Reading a nanobody interface, substitution by substitution

A phenylalanine on a loop near the target's N-terminus is the landmark of this site, with side chains from every CDR of the starting nanobody gathered around it. The target is a bacterial gamma-butyrobetaine hydroxylase-like N-terminal domain-containing protein. Every structure and binding outcome here is computed, and none has been measured.

Target sequence: MTENNFALFPNSLKKQGDDSLFIDWNDGHQGILGWKHLRGNCPCATCRDERDKPANPFHILKPSELVQPAPTSLVPVGHYAYRIVWNDGHDSGIYTLESLRALCQCQECIAKKTTT

Starting nanobody: QVQLVESGGGSVQAGGSLRLSCAASGNTSSIAFVGWFRQAPGKEREGVAALRTYYGYTYYADSVKGRFTVSLDNAKNTVYLQMNSLKPEDTALYYCAAKVMSRRGPFDYEYEYAYWGQGTQVTVSA

Predicted starting complex, target first:
């Protein structure tokens, strides 16, 4: 029955410890996503643009850049995505269920990335 | 707070077609998926097809792919299962179910098929 094509969808999401989001996927996959990883891969246009910029050795860190990333809330969007509100005030990233699956950091998913 | 009523079941010869309906009422905006399930005598209940309400994306079990089509009529809050090229192994009691989201905490969400119809029998004779 359920493969990725049948219904890629979470059975549940929950905070795991202080540093990760756990997702129990409907295909049986047990997903782990670190908050730091999610913040660094925020899909909003501003964050994508920042990741594409060349390194600047004279960059001066803003106060918000000195804070370890942590979520303040996880807000569902139309049954297809979640918006994460961050402790640095950032809240414009909408993570689709597909992107959350692609960002998984469980041992199985990490192994797949290193073999390709 | 969601009610589901199936209809359209019946008897048909192999190769025939049937269309099942699942009419939803109550708090229908809370529904993330409508799923069709079936249970044959002596077997476990299995998923057949599902529709994600937001995008209207459809999903099918391998055993019915290409033969069954699920669709949504938003105006009537009704999901249909069109079953073509029916086989005797499709004989079962068919249920629709609504998967809804429950918030358990600021970061904790659960999705479950919490609402089920009574079922409608489909019988396919050789």
């Amino acid at each position: 029955m359920t493969e990725n094509n049948f219904a890629l969808f979470p059975n549940s999401l929950k905070k795991q410890g202080d540093d990760s989001l756990f997702i129990d996927w409907n295909d049986g996959h047990q997903g782990i996503l670190g908050w730091k990883h999610l913040r660094g891969n925020c899909p909003c246009a501003t964050c994508r643009d920042e990741r594409d910029k060349p390194a600047n050795p004279f960059h001066i860190l803003k106060p918000s850049e000195l804070v370890q990333p942590a979520p303040t809330s996880l807000v569902p969007v139309g049954h297809y995505a979640y918006r994460i509100v961050w402790n640095d005030g950032h809240d414009s990233g909408i993570y689709t269920l597909e992107s959350l699956r692609a960002l998984c950091q469980c041992q199985e998913c990490i192994a797949k990335k290193t073999t390709t | 707070q969601v009610q589901l009523v199936e209809s359209g079941g019946g008897s048909v010869q192999a190769g025939g077609s049937l269309r099942l309906s699942c009419a939803a009422s109550g708090n229908t905006s809370s529904i993330a998926f409508v799923g069709w399930f079936r249970q044959a005598p002596g077997k476990e209940r299995e998923g057949v097809a599902a529709l994600r309400t937001y995008y209207g994306y459809t999903y099918y079990a391998d055993s019915v792919k290409g033969r069954f089509t699920v669709s949504l009529d938003n105006a009537k809050n009704t999901v249909y299962l069109q079953m073509n090229s029916l086989k005797p192994e499709d004989t079962a009691l068919y249920y629709c179910a609504a998967k809804v989201m429950s918030r358990r905490g600021p970061f904790d969400y659960e999705y479950e098929y919490a609402y089920w119809g009574q079922g409608t029998q489909v019988t396919v004779s050789a």

Residues are numbered sequentially along each chain, not by an antibody scheme, making that phenylalanine the target's F9. All substitutions are in the binder. Each candidate is compared with the template, the best design so far, which at first is the starting nanobody.

What happens when Y54W in CDR2 is combined with Y109Q and Y111P in CDR3? Prediction: the effect is strongly negative. No reliable complex emerges. In the template, binder Y109 and Y111 pair backbone to backbone with target strand residues L13 and N11, while Y54 rests against target G78 and Y80. Proline lacks a backbone NH and could disrupt that pairing, but the substitutions cannot be judged separately.

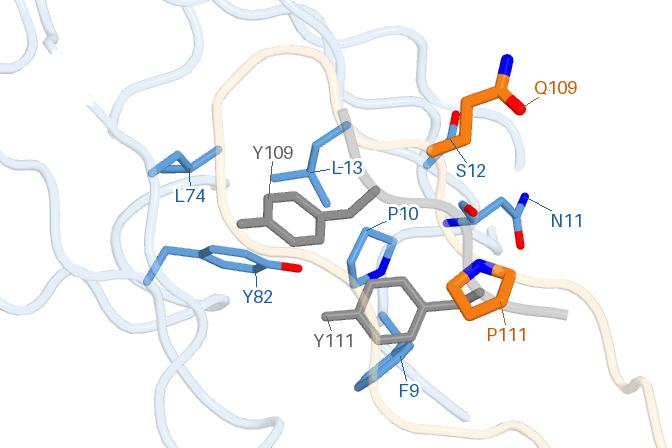
Y109Q and Y111P overlaid on the template's pose near target N11, L13 and Y82, with old side chains gray, new ones orange and target residues blue. Throughout, dashed lines are the polar contacts of just the one model drawn; the description keeps to bonds found in a majority of the models.

How does a candidate with I31L in CDR1, R52Y in CDR2 and Y109R fare? Prediction: the effect is strongly negative, and the binding mode is uncertain. Binder I31 only grazes target H79, but R52 lies against F9 and hydrogen-bonds to the target's L8 backbone. Tyrosine may not reproduce that bond, and arginine at 109 brings charge where a ring meets target L74, P76 and Y82.

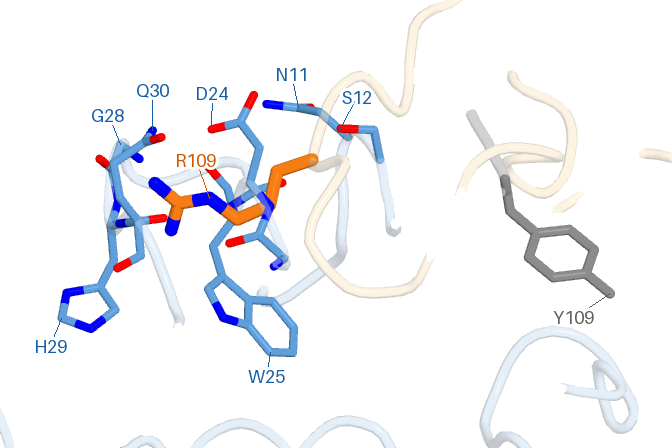
Y109R overlaid on the template's pose, with target N11, S12 and W25.

What follows from F33W in CDR1 together with R52Y and Y109D? Prediction: a large negative effect, with no dependable pose. Binder F33 and R52 both touch target F9, so its surroundings are remodelled just as a charge replaces the ring at 109. Any of these could be responsible.

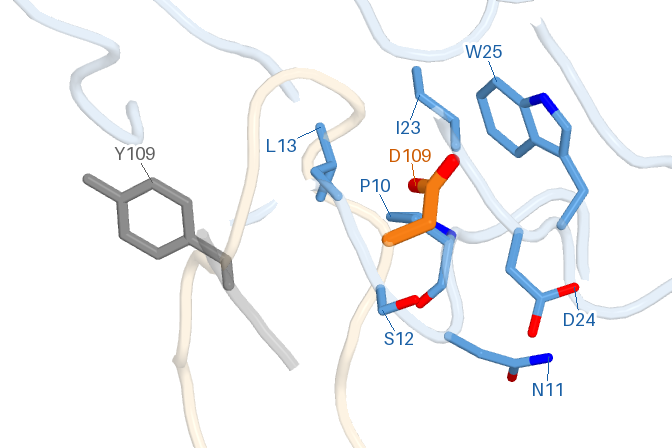
Y109D overlaid on the template's pose, with target N11, S12 and L13.

What does Y109F do alone? Prediction: the effect is neutral, and the template stays. Phenylalanine loses the hydrogen bond to the target's L74 backbone but keeps the pairing with L13 and the contacts with L74, P76 and Y82. It also leans on L13. The hydroxyl appears dispensable here.

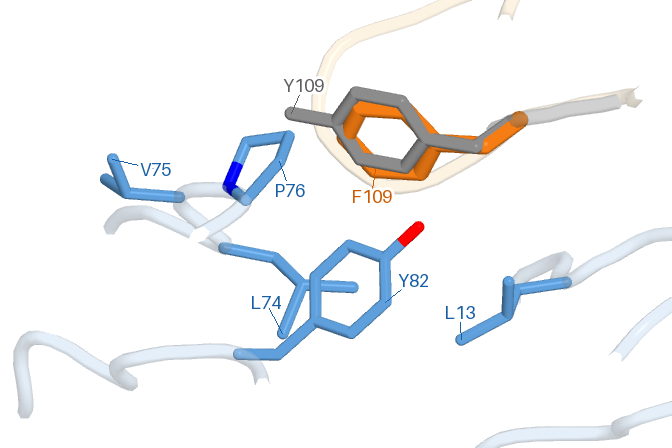
Y109F beside target L13, L74, P76 and Y82.

How do Y54H, F107Y and D108Q act together? Prediction: the effect is about neutral, so none is kept. Binder H54 retains target Y80 but loses G78, and Q108 stays against target K14 while losing the bond to the K15 backbone. Meanwhile, CDR3's Y107 gains hydrogen bonds to the backbones of target K15 and T72, and binder E110 reaches target S12. Gains and losses may cancel.

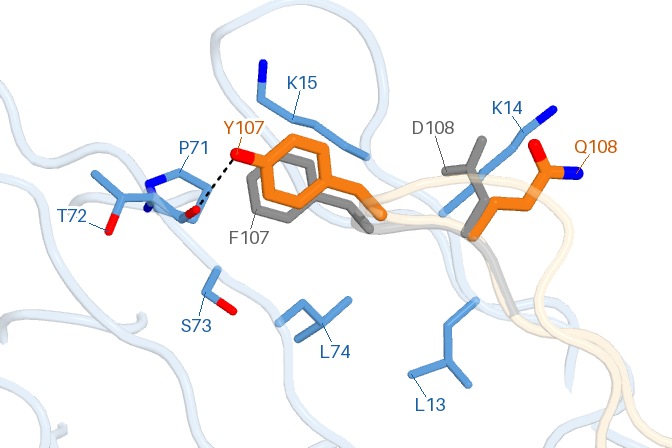
F107Y and D108Q near target K14, K15 and T72.

What comes of R52Y and Y59E in CDR2, plus Y109W? Prediction: the effect is negative. The candidate cannot be placed with confidence. In the template, binder Y59 covers target F6 and A7, next to the L8 backbone held by R52. Every candidate containing R52Y has lost ground, but each also changes position 109, leaving the cause unresolved.

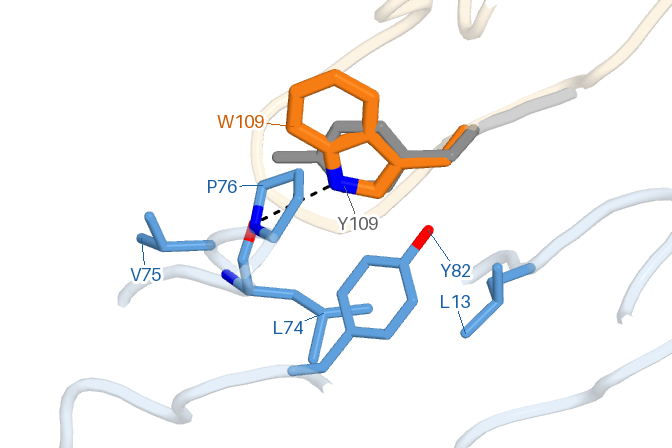
Y109W with target L13, L74, P76 and Y82.

What about A32I in CDR1 with Y59D and Y109V? Prediction: the effect is positive, and all three enter the template. Binder I32 offers target F9 and H79 a larger hydrophobic side chain. D59 keeps contact with target F6 and A7 and adds a hydrogen bond to the A7 backbone. V109 still pairs with target L13 but gives up L74, P76 and Y82, while binder R103 bonds to the L74 backbone and P106 meets target S73. Binder Y54 loses target Y80, and D108 loses its K15 bond. The gain belongs to the set as a whole.

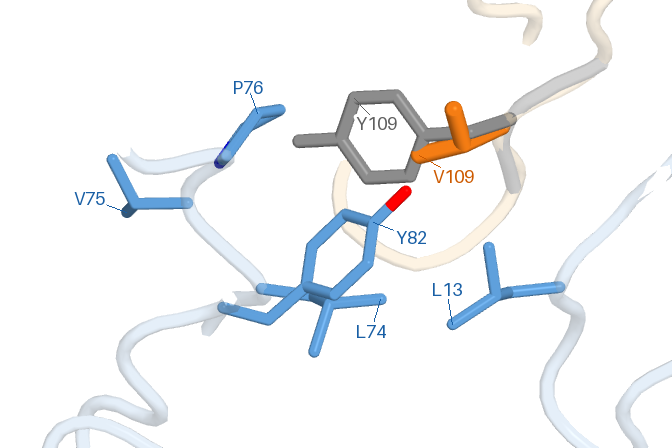
Y109V near target L13, L74, P76 and Y82.

How does the new template respond to F33Y? Prediction: the effect is neutral, and phenylalanine stays. The tyrosine leaves target F9 and only brushes E3 and F6, which suggests that contact between position 33 and F9 contributes little.

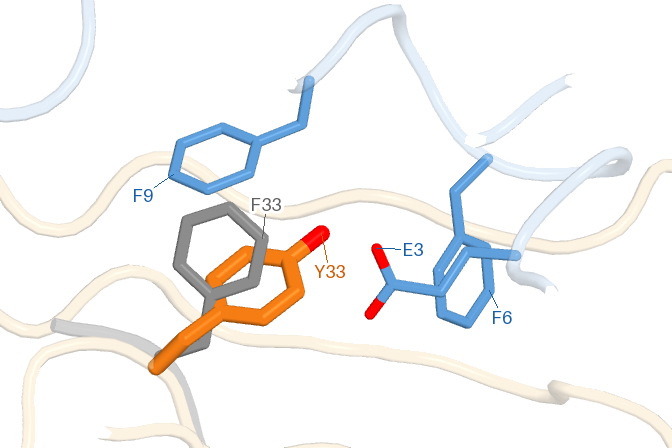
F33Y among target E3, F6 and F9.

What is the result of R103P, P106S and F107L, all in CDR3? Prediction: the effect is sharply negative, leaving no trustworthy complex. In the template, binder R103 and P106 both bond to the target's L74 backbone, and F107 spreads over target K15, P71, T72 and S73. Removing the arginine and the aromatic ring while moving a proline could cost both contacts and loop shape.

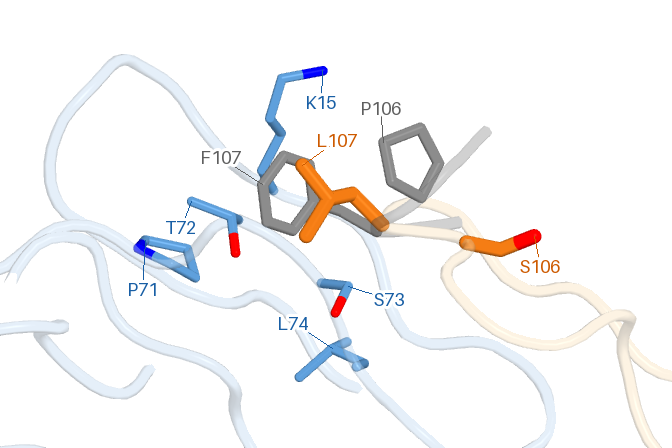
F107L and P106S near target K15, P71, S73 and L74.

Where do K99G, R103V and D108A in CDR3 lead? Prediction: to a strongly negative effect and an unresolved pose. Binder K99 forms a salt bridge with target E3, R103 bonds to the L74 backbone, and D108 lies against target K14. Small uncharged residues probably cannot replace these interactions, though their individual shares are unknown.

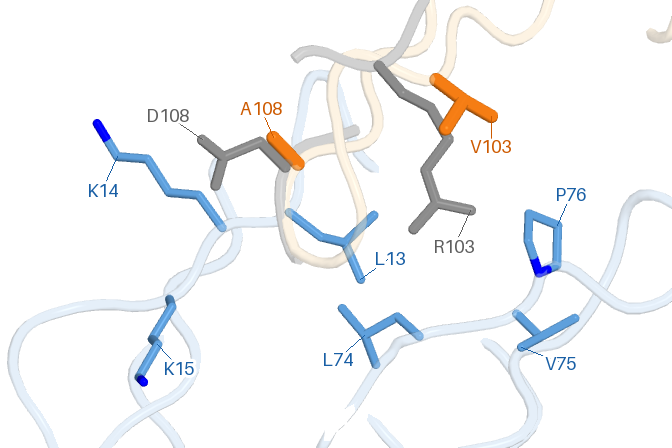
D108A and R103V near target K14, K15 and L74.

What does the reversion V109Y do? Prediction: the effect is positive, and tyrosine returns to the template. The ring again covers target L74, P76 and Y82, and the bond from position 109 to the L74 backbone returns as R103 loses its own. Binder F107 reaches target W35, and D108 regains its K15 bond. Since tyrosine outperforms valine here, the earlier gain probably came from A32I, Y59D or both.

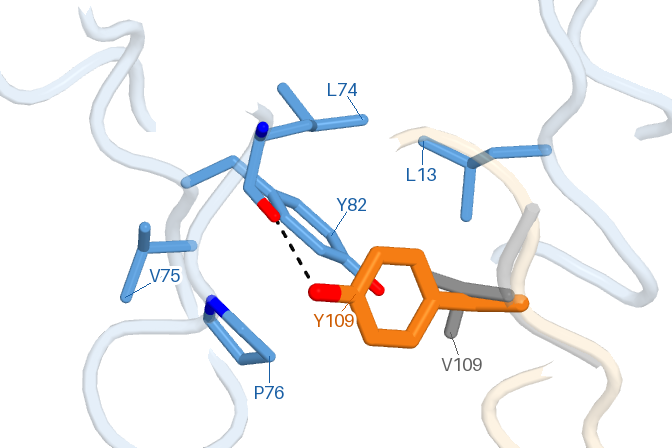
V109Y beside target L13, L74, P76 and Y82.

How do F33W, T53I in CDR2 and K99P fare together? Prediction: a large negative effect, with no credible placement. Binder T53 makes only glancing contact with target H79, whereas replacing K99 removes the charge that pairs with target E3. Proline may also distort CDR3, and tryptophan may crowd target F9. None of these explanations is isolated.

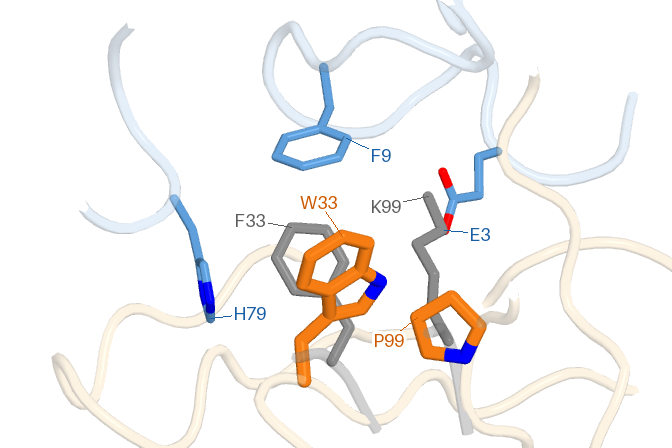
F33W and K99P overlaid on the template's pose, with target E3, F9 and H79.

What happens with F33Q, P106L and Y109V? Prediction: the effect is positive, and this candidate becomes the template. Binder Q33 exchanges contact with target F9 for a hydrogen bond to E3, a suitable partner for an amide. L106 keeps proline's contact with target S73 and its backbone bond with L74. V109 retains only the L13 pairing, but binder R103 recovers the L74 backbone and E110 forms a salt bridge with target K14. Valine is thus workable in this company, without being shown to help.

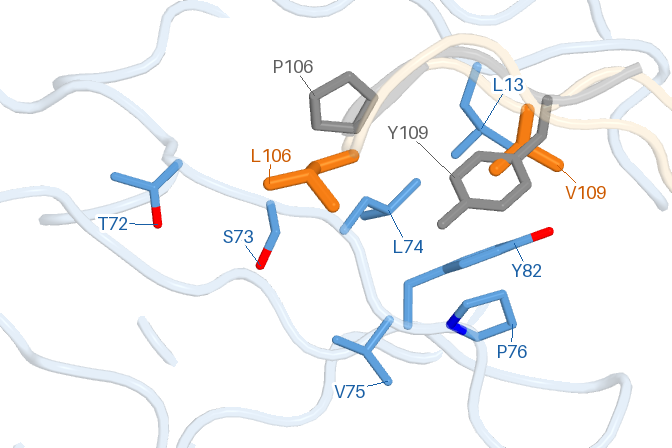
Y109V and P106L near target L13, S73 and L74.

What is the effect of Y111F? Prediction: strongly negative. The ring still meets target F9 and P10, and the backbone still pairs with N11, but the hydrogen bond to target Y82 disappears, along with packing against N11. Only a hydroxyl has been removed, so its bond to Y82 is probably important.

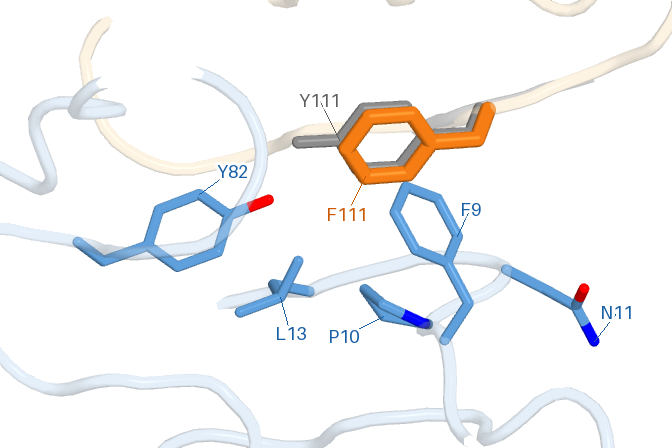
Y111F with target F9, P10, N11 and Y82.

What does D108I do alone? Prediction: the effect is markedly negative. Isoleucine still touches target K14 but loses the bond to the K15 backbone, and binder E110 no longer nestles against K14. Earlier candidates lost that bond without falling behind, so it is unlikely to be the whole explanation. A branched hydrophobic side chain may also suit these lysines poorly, where aspartate and glutamine are polar.

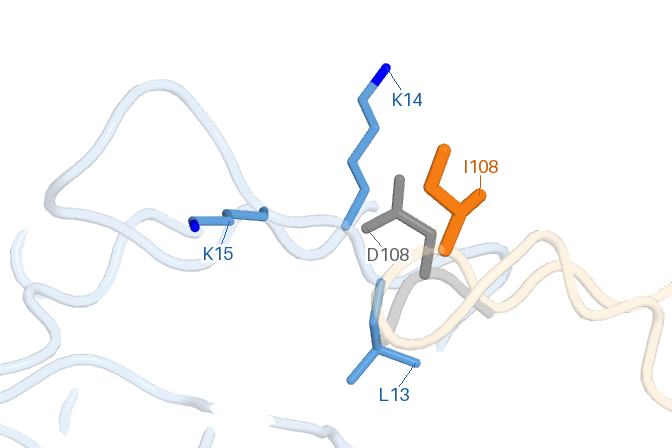
D108I beside target L13, K14 and K15.

How does CDR3 take L106I, D108A and Y111I? Prediction: the effect is strongly negative, and no pose is convincing. The template's L106 holds target S73 and L74, D108 holds K14 and K15, and Y111 bonds to Y82. The single substitutions make 108 and 111 likely culprits, while L106I cannot be assessed.

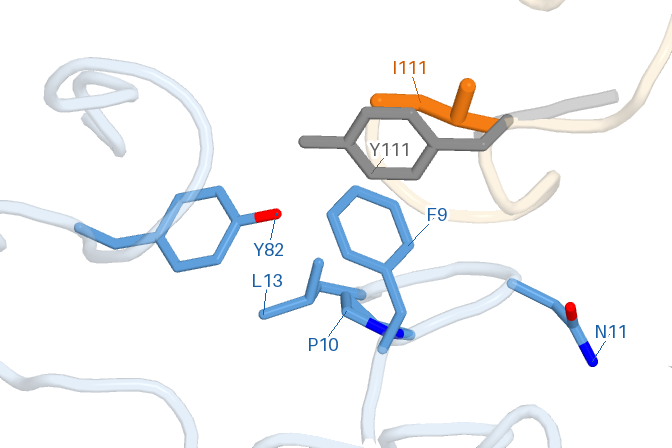
Y111I overlaid on the template's pose, with target F9, N11 and Y82.

What follows from the reversion L106P? Prediction: a large negative effect. Proline loses target S73 and the backbone bond with L74, which it now hardly reaches. Binder D108 loses its K15 bond, and packing fades between D59 and target A7 and between E110 and target K14. Proline made the S73 and L74 contacts in earlier templates, so the preference for leucine seems to depend on context, perhaps through loop shape.

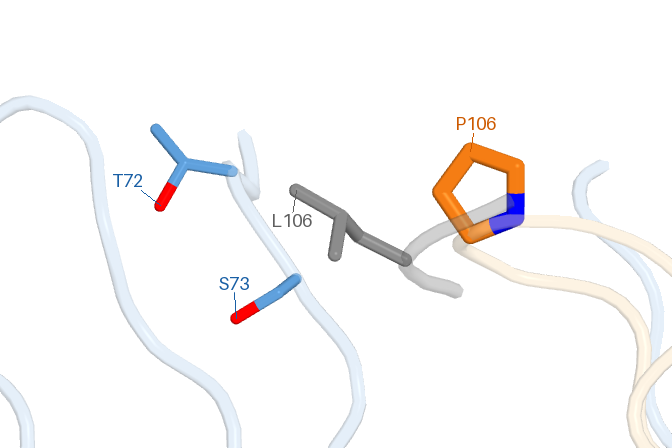
L106P near target T72 and S73.

What do D59Y, V109Y and Y111G yield? Prediction: the effect is strongly negative, without a reliable complex. Binder D59 supplies the bond to the target's A7 backbone, and V109 pairs with L13. Tyrosines at both positions were compatible with the starting pose, so suspicion falls on glycine, which removes the ring lying against target F9 and P10 and the hydroxyl bonded to Y82.

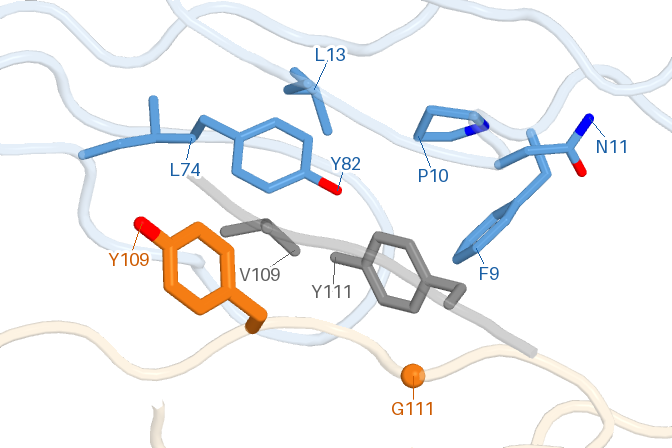
Y111G and V109Y overlaid on the template's pose, with target F9, L13 and Y82.

The best design overall is the template formed by F33Q, P106L and Y109V, which also carries A32I and Y59D. Its predicted binding is far better than that of the start, and its modelled interface is confident.

Final nanobody: QVQLVESGGGSVQAGGSLRLSCAASGNTSSIIQVGWFRQAPGKEREGVAALRTYYGYTDYADSVKGRFTVSLDNAKNTVYLQMNSLKPEDTALYYCAAKVMSRRGLFDVEYEYAYWGQGTQVTVSA

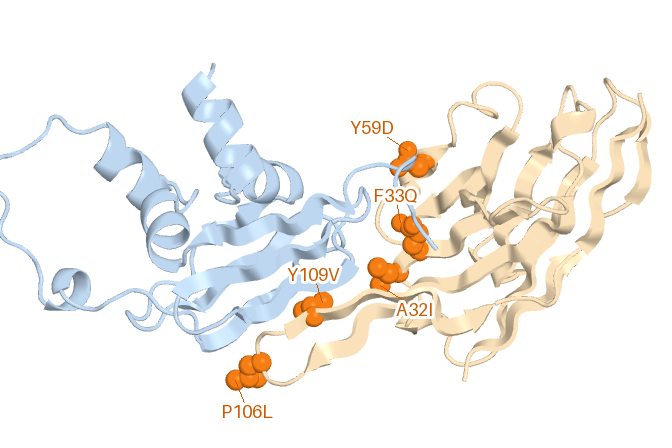
The final complex, with the target pale blue, the binder pale orange and side chains that differ from the start as orange spheres.

The predictions favor a CDR3 that pairs its backbone with target N11, L13 and L74. Single substitutions give the firmest support to tyrosine at binder position 111, bonded to target Y82, aspartate at 108 beside target K14 and K15, and leucine at 106 in the final setting. Position 109 accommodates tyrosine, phenylalanine or, with suitable company, valine. An aromatic ring at 107 fits among target K15, L21, W35 and P71.

On less direct evidence, the predictions also favor binder I32 and R52 around target F9, D59 at the A7 backbone, Q33 and K99 facing E3, R103 at the L74 backbone, and E110 opposite K14. They argue against losing the hydroxyl at 111, putting isoleucine at 108 or restoring proline at 106. Tyrosine at 52, tryptophan at 33, charge at 109 and replacements of K99 or R103 also merit caution, although these were tested only in combinations.